Minibinder substitutions against a thioredoxin-like fold domain-containing protein

The target is a thioredoxin-like fold domain-containing protein.

Target sequence: MKEAYIEVFSSPGCVGCPTVKKMLKELSEDIDGDITVEEVDITEDPTRAAEYGIMSVPAVVVNGIFKLAGVPSKQELKASIMEELEE

Starting binder sequence: SEEILEIMVAQIFIFFEFDKKAPSMSEDELKREFRDSLLELLEKAEREVSSEAAREYARKNRDFIRENLPEDAKISFQEMMAAIEEHEKEQLN

Predicted structure:
């Protein structure tokens, strides 16, 4: 599969969220594949976060799979995305 | 279930509240009050929910906290939050 739909969970005042969003923008430009990023505010949609088991931000879901929480290395985030681009 | 989702959401708001309070509290106060708030929520839920599935969910989370995150645990507040979040993730399979 050459498509990744990424949900990044954030909140107002989330210190690490801008870093993760920047990493995702850079990776979307470098990775061979169709990458879409949606930002989800955990305070506006806590139920959506709960359904993934997400309790803190930032958190990254790729193609419906909760991959990581907190601020990862760029390499770790890339690996998580690449796993879901494989078929 | 609806009741399980309600408990999950209540736990998220406790996480968020205490994450916001963290800079203004000592580490020991933070861990104690966070732990106590979660246990109070889960104990109330165990008594009050109508479904057995929701009651078991609340009981399992309460037991995890009591058994694995005791009041005198030598972990940080952030580590305590991460442990509870990891436990939740495992339960959702």
């Amino acid at each position: 599969m050459k498509e990744a739909y990424i949900e990044v969970f954030s909140s107002p005042g989330c210190v690490g969220c801008p870093t993760v969003k920047k990493m995702l923008k850079e990776l979307s430009e470098d990775i061979d594949g169709d990458i879409t990023v949606e930002e989800v505010d955990i305070t506006e949609d806590p139920t959506r976060a709960a359904e993934y088991g997400i309790m803190s931000v930032p958190a990254v879901v790729v193609n419906g799979i909760f991959k990581l929480a907190g601020v990862p290395s760029k390499q770790e985030l890339k690996a998580s995305i690449m796993e879901e681009l494989e078929e | 279930s609806e009741e399980i989702l309600e408990i999950m959401v209540a736990q998220i708001f406790i996480f968020f509240e205490f994450d916001k309070k963290a800079p203004s509290m000592s580490e020991d106060e933070l861990k104690r009050e966070f732990r106590d708030s979660l246990l109070e929520l889960l104990e109330k839920a165990e008594r009050e929910v109508s479904s057995e599935a929701a009651r078991e969910y609340a009981r399992k989370n309460r037991d995890f906290i009591r058994e694995n995150l005791p009041e005198d645990a030598k972990i940080s507040f952030q580590e305590m939050m991460a442990a509870i979040e990891e436990h939740e993730k495992e339960q959702l399979n």

All the structures and binding effects described here, however plausible, are computed predictions and not measurements.

1. Q: If I may ask, does Glu85Leu reduce how well the starting binder holds onto the target? A: Yes, the predicted hold is reduced. Glu85, on binder helix 4, hydrogen-bonds to the backbone of target Met55 and Ser56 and to the Ser56 side chain, while resting against Met55. Leucine's side chain cannot make these bonds, which may be why the mutant has no reliable modelled position on the target. The starting design remains the running best.

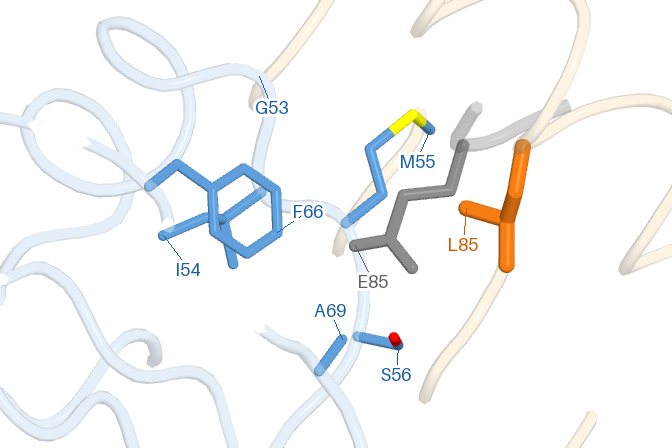
Binder substitution Glu85Leu near target Met55, Ser56 and Phe66, with the old side chain in gray, the new one in orange and target residues in blue. Only one of the repeated predictions is pictured each time, with dashes for its possible hydrogen bonds; the text follows the consensus of the predictions, so the two can differ.

2. Q: How would you summarise the binding consequence of Leu5Lys with Glu88Asp? A: Reduced binding is predicted. Binder Leu5, on helix 1, only grazes target Glu51, while Glu88, on helix 4, lies against target Gly53 and Met55. The mutant cannot be placed with confidence, so there are no new contacts to read. The cost could come from the added charge at position 5, the repositioned carboxylate at 88, or both.

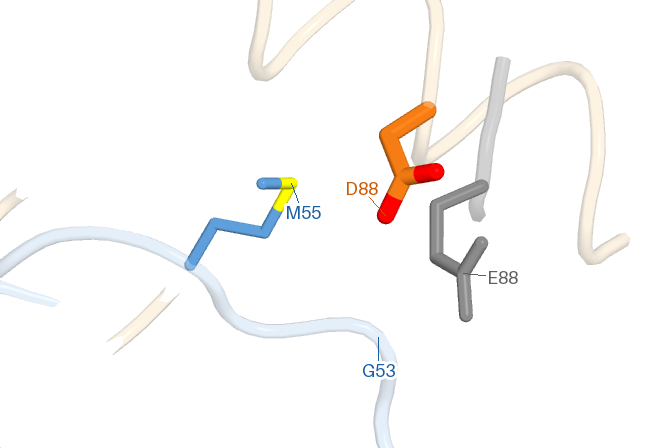
Binder substitution Glu88Asp beside target Gly53 and Met55.

3. Q: Where does the Ile12Thr mutant land relative to the running best? A: Below it in predicted binding. Binder Ile12 projects from helix 1 onto a nonpolar patch formed by target Ile42, Ala49 and Ala50. With threonine there, no convincing bound arrangement emerges. Threonine keeps the branched shape but is smaller and carries a hydroxyl, which probably suits this greasy surface poorly.

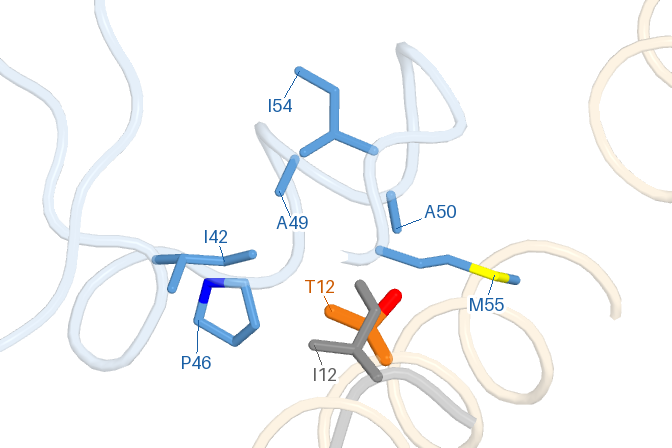
Binder substitution Ile12Thr among target Ile42, Pro46, Ala49, Ala50 and Met55.

4. Q: Do Gln11Ile and Tyr57Phe together loosen the binder's hold? A: Yes, the modelled hold is looser. Binder Gln11, on helix 1, leans on target Met55, whereas Tyr57, on binder helix 3, has no consistent contact with the target. The mutant's placement is uncertain. Position 11 is the more natural suspect because it lies at the interface, but the effects of the two substitutions cannot be separated.

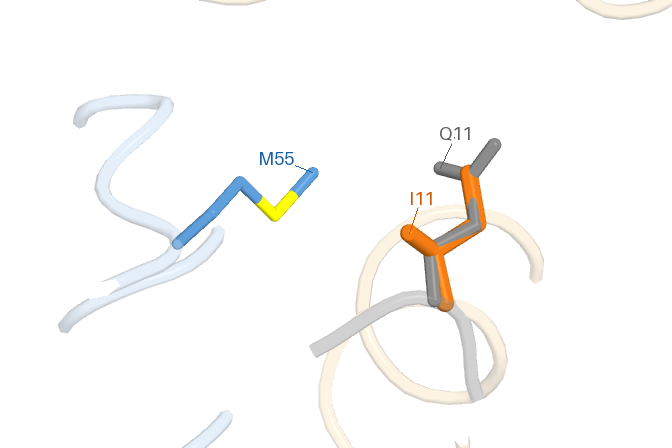
Binder substitution Gln11Ile next to target Met55.

5. Q: In brief, what does Glu85Tyr do to binding? A: It reduces predicted binding. The glutamate that bonds to target Met55 and Ser56 is gone, and the mutant finds no dependable fit. Tyrosine can hydrogen-bond too, but a neutral hydroxyl at the end of a bulky ring is presumably a poor stand-in for a carboxylate against this target loop.

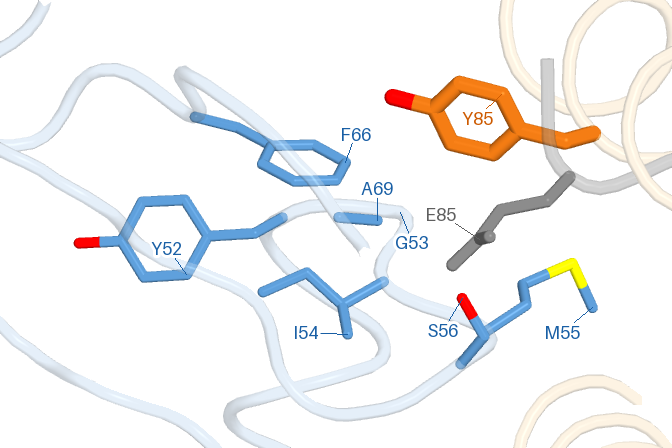
Binder substitution Glu85Tyr with target Tyr52, Met55, Ser56 and Phe66.

6. Q: Where does the mutant carrying Leu5Asn and Glu85Phe stand against the running best? A: Below it, by prediction. Asparagine puts a polar group where binder Leu5 brushes target Glu51, and phenylalanine has no way to reproduce the bonds from binder Glu85 to target Met55 and Ser56. The complex is too uncertain to inspect. Given the single substitutions at 85, losing glutamate could be explanation enough, though position 5 may contribute.

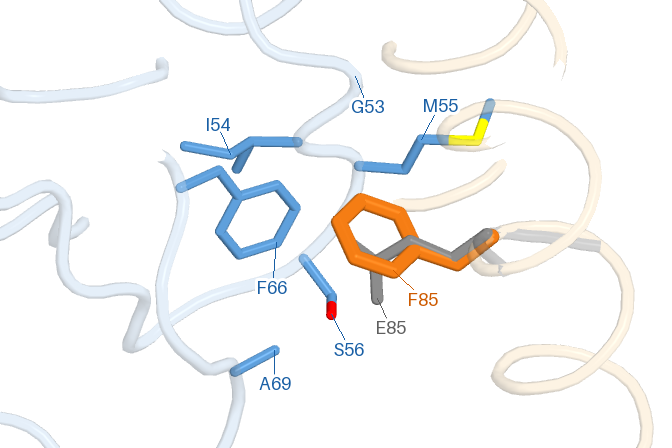
Binder substitution Glu85Phe, overlaid on the earlier design's pose, near target Met55, Ser56 and Phe66.

7. Q: May I ask whether Glu85Val weakens the hold on the target? A: Yes, the computed hold is weaker. Valine is short and nonpolar, offers no side-chain hydrogen bonds to target Met55 or Ser56, and leaves the binding geometry unresolved. Small, medium and aromatic replacements all fall behind glutamate, which suggests that this site needs its polar bonds more than it needs filling.

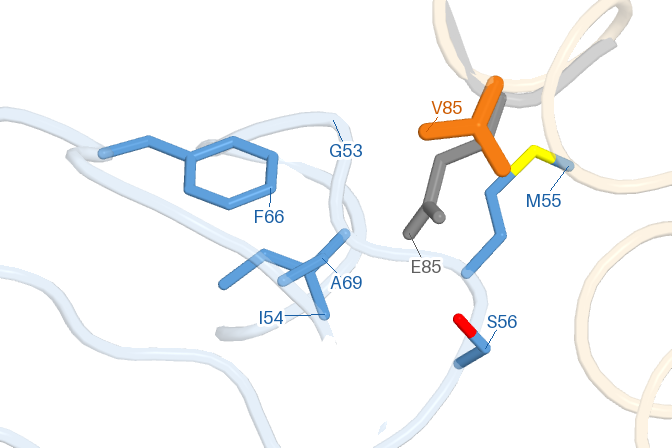
Binder substitution Glu85Val, superimposed on the earlier design's pose, near target Ile54, Met55 and Ser56.

8. Q: How would you sum up the effect of Ile84Leu with Lys89Arg? A: Greatly enhanced binding is predicted. Both sit on binder helix 4. Lys89 rests on target Phe66; Arg89 keeps that contact, adds packing against target Gly53 and hydrogen-bonds to its backbone. Ile84 skims target Met55, while Leu84 makes no lasting contact. Elsewhere, binder Ile12 gains target Met55, and binder Glu88 loses target Gly53. Arginine's broad, hydrogen-donating tip is a plausible source of the gain, but neither substitution is tested alone. Both are carried forward in the new running best.

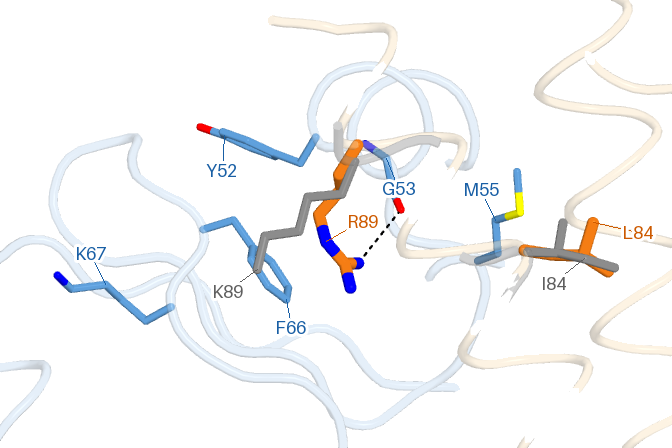
Binder substitutions Lys89Arg and Ile84Leu with target Gly53, Met55 and Phe66.

9. Q: Where does Phe16Leu land relative to the running best? A: Above it in predicted binding. On binder helix 1, Phe16 lies against target Ser11 and Thr43, both polar. Leu16 meets target Ile42 instead, and binder Ile12 picks up target Pro46. The smaller side chain seems to find a better-matched, nonpolar partner and may let the helix settle more snugly. Leu16 joins the running best.

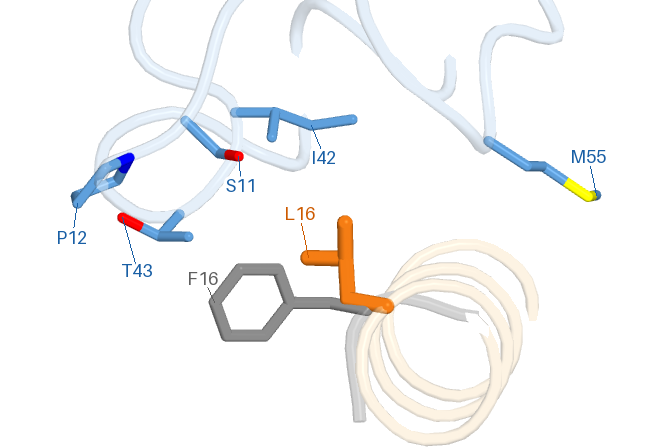
Binder substitution Phe16Leu near target Ser11, Ile42 and Thr43.

10. Q: Does Leu92His reduce how well the binder holds on? A: Yes, the expected hold is reduced. Leu92, at the end of binder helix 4, sits against target Tyr52. His92 only brushes target Ala50, Glu51 and Gly53, and the bond from binder Arg89 to the target Gly53 backbone disappears. The more polar ring appears to fit less well and to disturb its neighbour, so leucine stays.

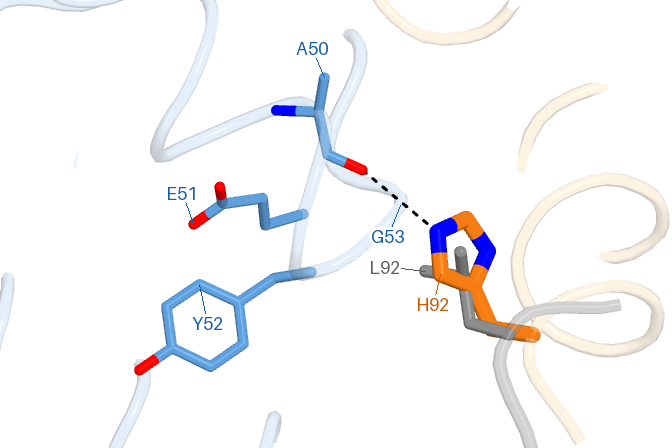
Binder substitution Leu92His beside target Ala50, Glu51, Tyr52 and Gly53.

11. Q: What is the binding consequence of Ile12Arg with Ala53Ser? A: Sharply reduced binding is predicted. In the running best, binder Ile12 nestles among target Pro46, Ala49, Ala50 and Met55, while binder Ala53, on helix 3, has no regular target partner. The mutant yields no trustworthy complex. Forcing a long, charged arginine into a nonpolar patch is the likelier cause, although the serine's share is unknown.

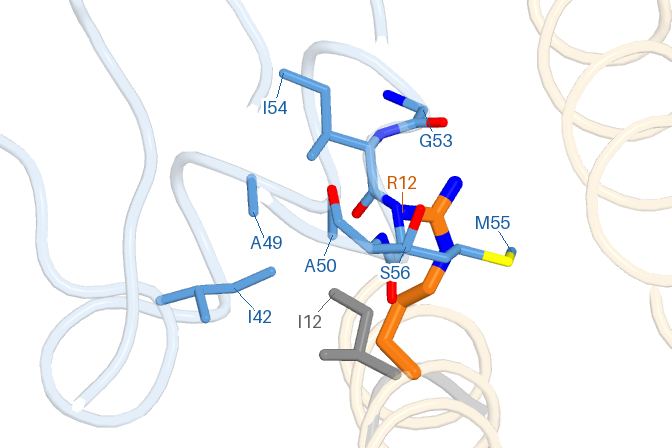
Binder substitution Ile12Arg, overlaid on the earlier design's pose, among target Ile42, Ala49, Ala50 and Met55.

12. Q: Where does the pairing of Met8Leu and Gln11Tyr place against the running best? A: Far below it in the predictions. On binder helix 1, Leu8 keeps methionine's contact with target Ala50, and Tyr11 presses on target Met55, which Gln11 only grazes in the running best. Binder Leu5 trades target Thr47 for Glu51, and binder Phe13 loses target Thr43. These modest shifts do not explain so large a drop, and neither substitution is kept.

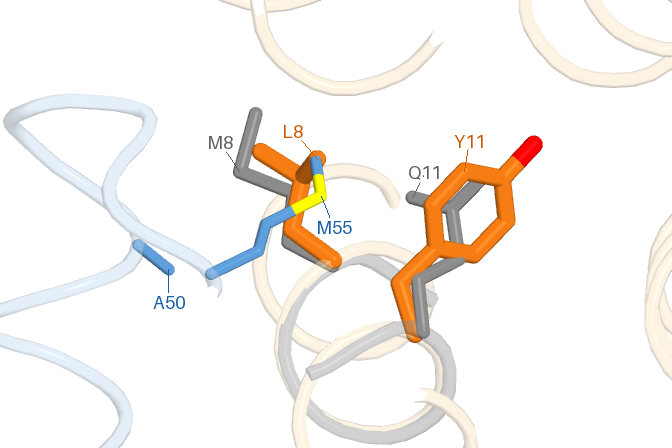
Binder substitutions Met8Leu and Gln11Tyr with target Ala50 and Met55.

13. Q: Might I ask whether Ile12Met with Glu85Asp lessens the hold? A: Yes, the predicted hold is lessened. Binder Met12 retains target Pro46, Ala49 and Ala50 but exchanges Met55 for Ile42. Binder Asp85 still touches target Met55 and bonds to its backbone, yet loses the bonds to Ser56. Target Gly53 regains contact with binder Glu88 but loses its bond from binder Arg89. Aspartate, one carbon shorter than glutamate, may lack the necessary reach, though the methionine could also carry a cost.

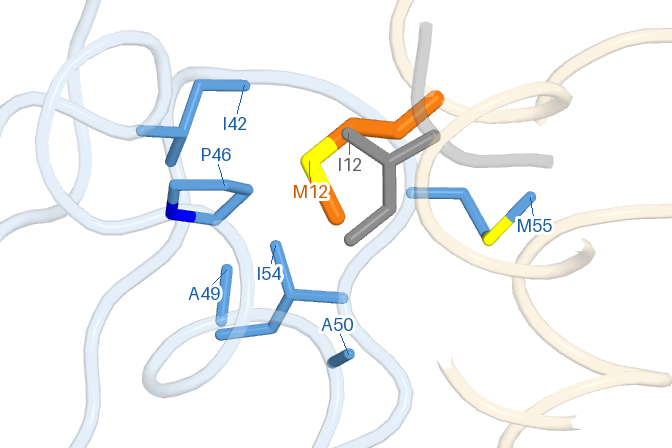
Binder substitution Ile12Met among target Ile42, Pro46, Ala49, Ala50 and Met55.

14. Q: How would you summarise Ile12Gln combined with Glu88Asn? A: Greatly reduced binding, as modelled. Binder Ile12 covers target Pro46, Ala49, Ala50 and Met55, and binder Glu88 also rests on that methionine. With amides at both positions, the binder has no well-defined place on the target. The result agrees with a dislike of polar groups at position 12, but an effect of Asn88 cannot be excluded.

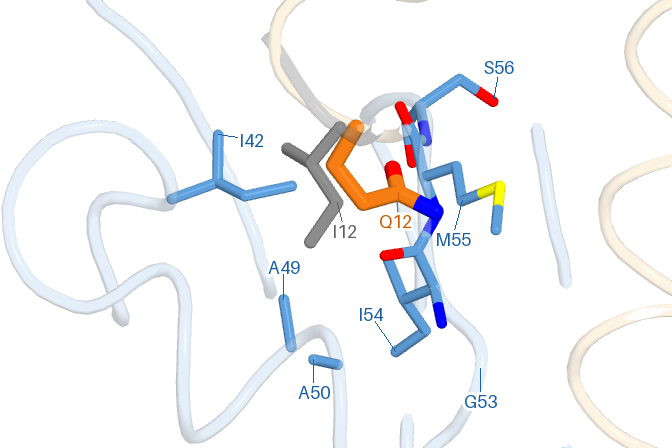
Binder substitution Ile12Gln, superimposed on the earlier design's pose, near target Ile42, Ala49, Ala50 and Met55.

15. Q: Where does Glu88Val land relative to the running best? A: Above it in computed binding. Valine lies against target Met55, as glutamate does, but offers a wholly nonpolar side chain, which probably suits methionine better. Helix 1 contacts change too: binder Met8 gains target Met55, and binder Leu5 moves from target Thr47 to Ala50 and Glu51. Binder Leu92 gives up its packing against target Tyr52, evidently a tolerable price. Val88 is carried into the running best.

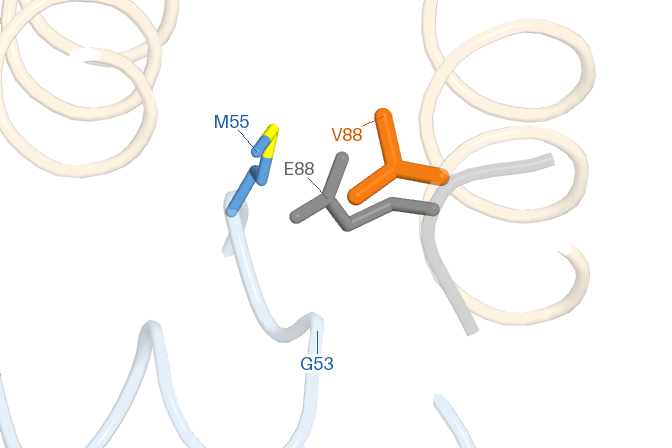
Binder substitution Glu88Val beside target Gly53 and Met55.

16. Q: Do Val9Met and Tyr57Trp together reduce the binder's grip? A: Yes, the predicted grip is much weaker. On binder helix 1, Val9 touches target Pro46, and Met9 extends to target Thr47 as well. Binder Tyr57 now skims target Met55, whereas Trp57 has no stable contact. Binder Leu5 loses target Glu51, and binder Ile12 loses target Ile42. The larger side chains might shift helix 1 or strain the binder's own fold, but neither can be singled out.

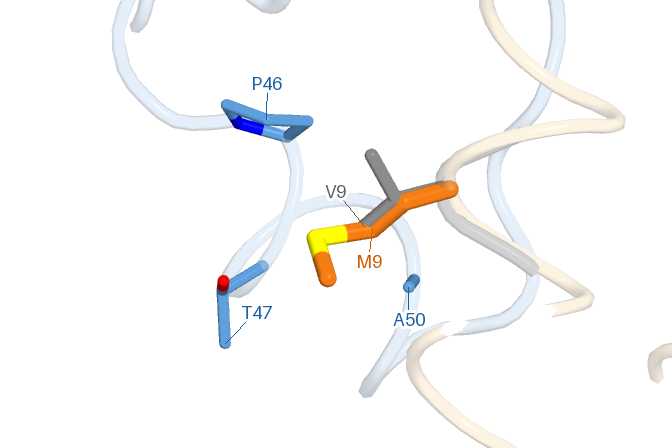
Binder substitution Val9Met near target Pro46, Thr47 and Ala50.

17. Q: What do Phe13Leu and Leu92Gln do to binding? A: They greatly reduce it, by prediction. Binder Phe13, on helix 1, covers target Thr43 and Pro46, and Leu13 holds neither. Binder Leu92 only grazes target Ala50 through Gly53, while Gln92 hydrogen-bonds to the backbone of Ala50, Glu51 and Gly53. Binder Leu5 slips from target Ala50 and Glu51 back to Thr47, and binder Met8 loses target Met55. The new bonds apparently cannot repay the lost packing, perhaps because exposed polar groups already bond well to water.

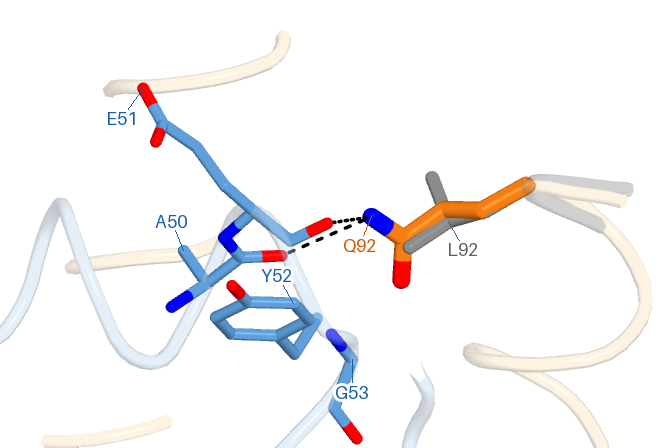
Binder substitution Leu92Gln with target Ala50, Glu51, Tyr52 and Gly53.

18. Q: Where does Ile12Met on its own stand relative to the running best? A: Below it in predicted binding. Binder Met12 touches the same target residues as Ile12, namely Ile42, Pro46, Ala49, Ala50 and Met55, so the contacts do not explain the difference. Possibly the compact, branched isoleucine fits more closely, or the flexible methionine gives up more freedom on binding. Isoleucine stays.

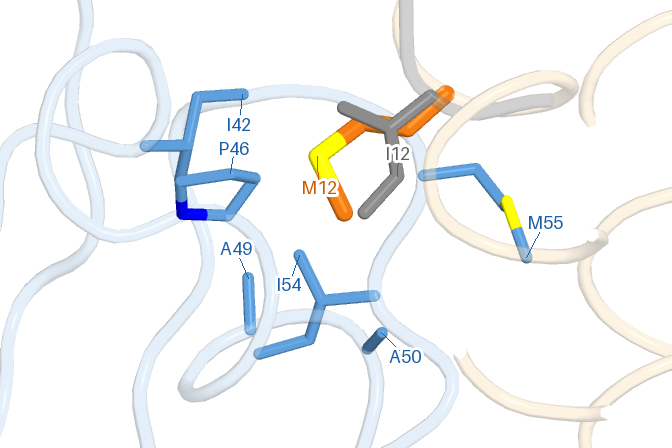
Binder substitution Ile12Met surrounded by target Ile42, Pro46, Ala49, Ala50, Ile54 and Met55.

The best design overall is mutant 15, which carries Phe16Leu, Ile84Leu, Glu88Val and Lys89Arg. Its interface is modelled with confidence, and it is predicted to bind far better than the starting design.

Final binder sequence: SEEILEIMVAQIFIFLEFDKKAPSMSEDELKREFRDSLLELLEKAEREVSSEAAREYARKNRDFIRENLPEDAKISFQEMMAALEEHVREQLN

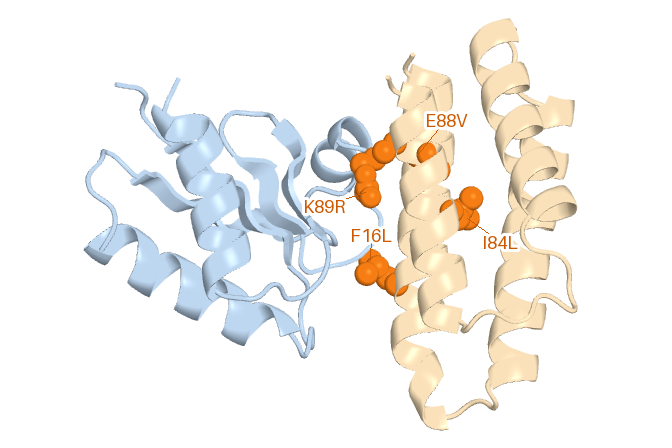
The whole final complex, with the target in pale blue, the binder in pale orange and the side chains that differ from the start as orange spheres.

The predictions favor a binder that brings two helices around target Met55, with mostly nonpolar packing from helix 1 and well-placed hydrogen bonds from helix 4. On helix 1, they favor isoleucine at position 12, against target Ile42, Pro46, Ala49, Ala50 and Met55, and leucine over phenylalanine at 16, against target Ile42. Binder Leu5, Met8, Val9, Gln11, Phe13 and Phe15 complete that face, although none is tested alone. On helix 4, they favor glutamate at 85 to bond with the target loop at Met55 and Ser56, a small nonpolar valine at 88, and leucine over histidine at 92. Arginine at 89, reaching target Gly53 and Phe66, is favored in combination with binder Leu84.

The predictions argue against polar or charged residues, and even methionine, at binder position 12, and against nonpolar or aromatic residues at 85. Paired substitutions also suggest caution about shortening the acid at 85, removing the ring at 13, or adding bulk at 9 or 11. Extra contacts alone are no guarantee of better predicted binding, and this target appears to reward side chains whose size and polarity match the surface they meet.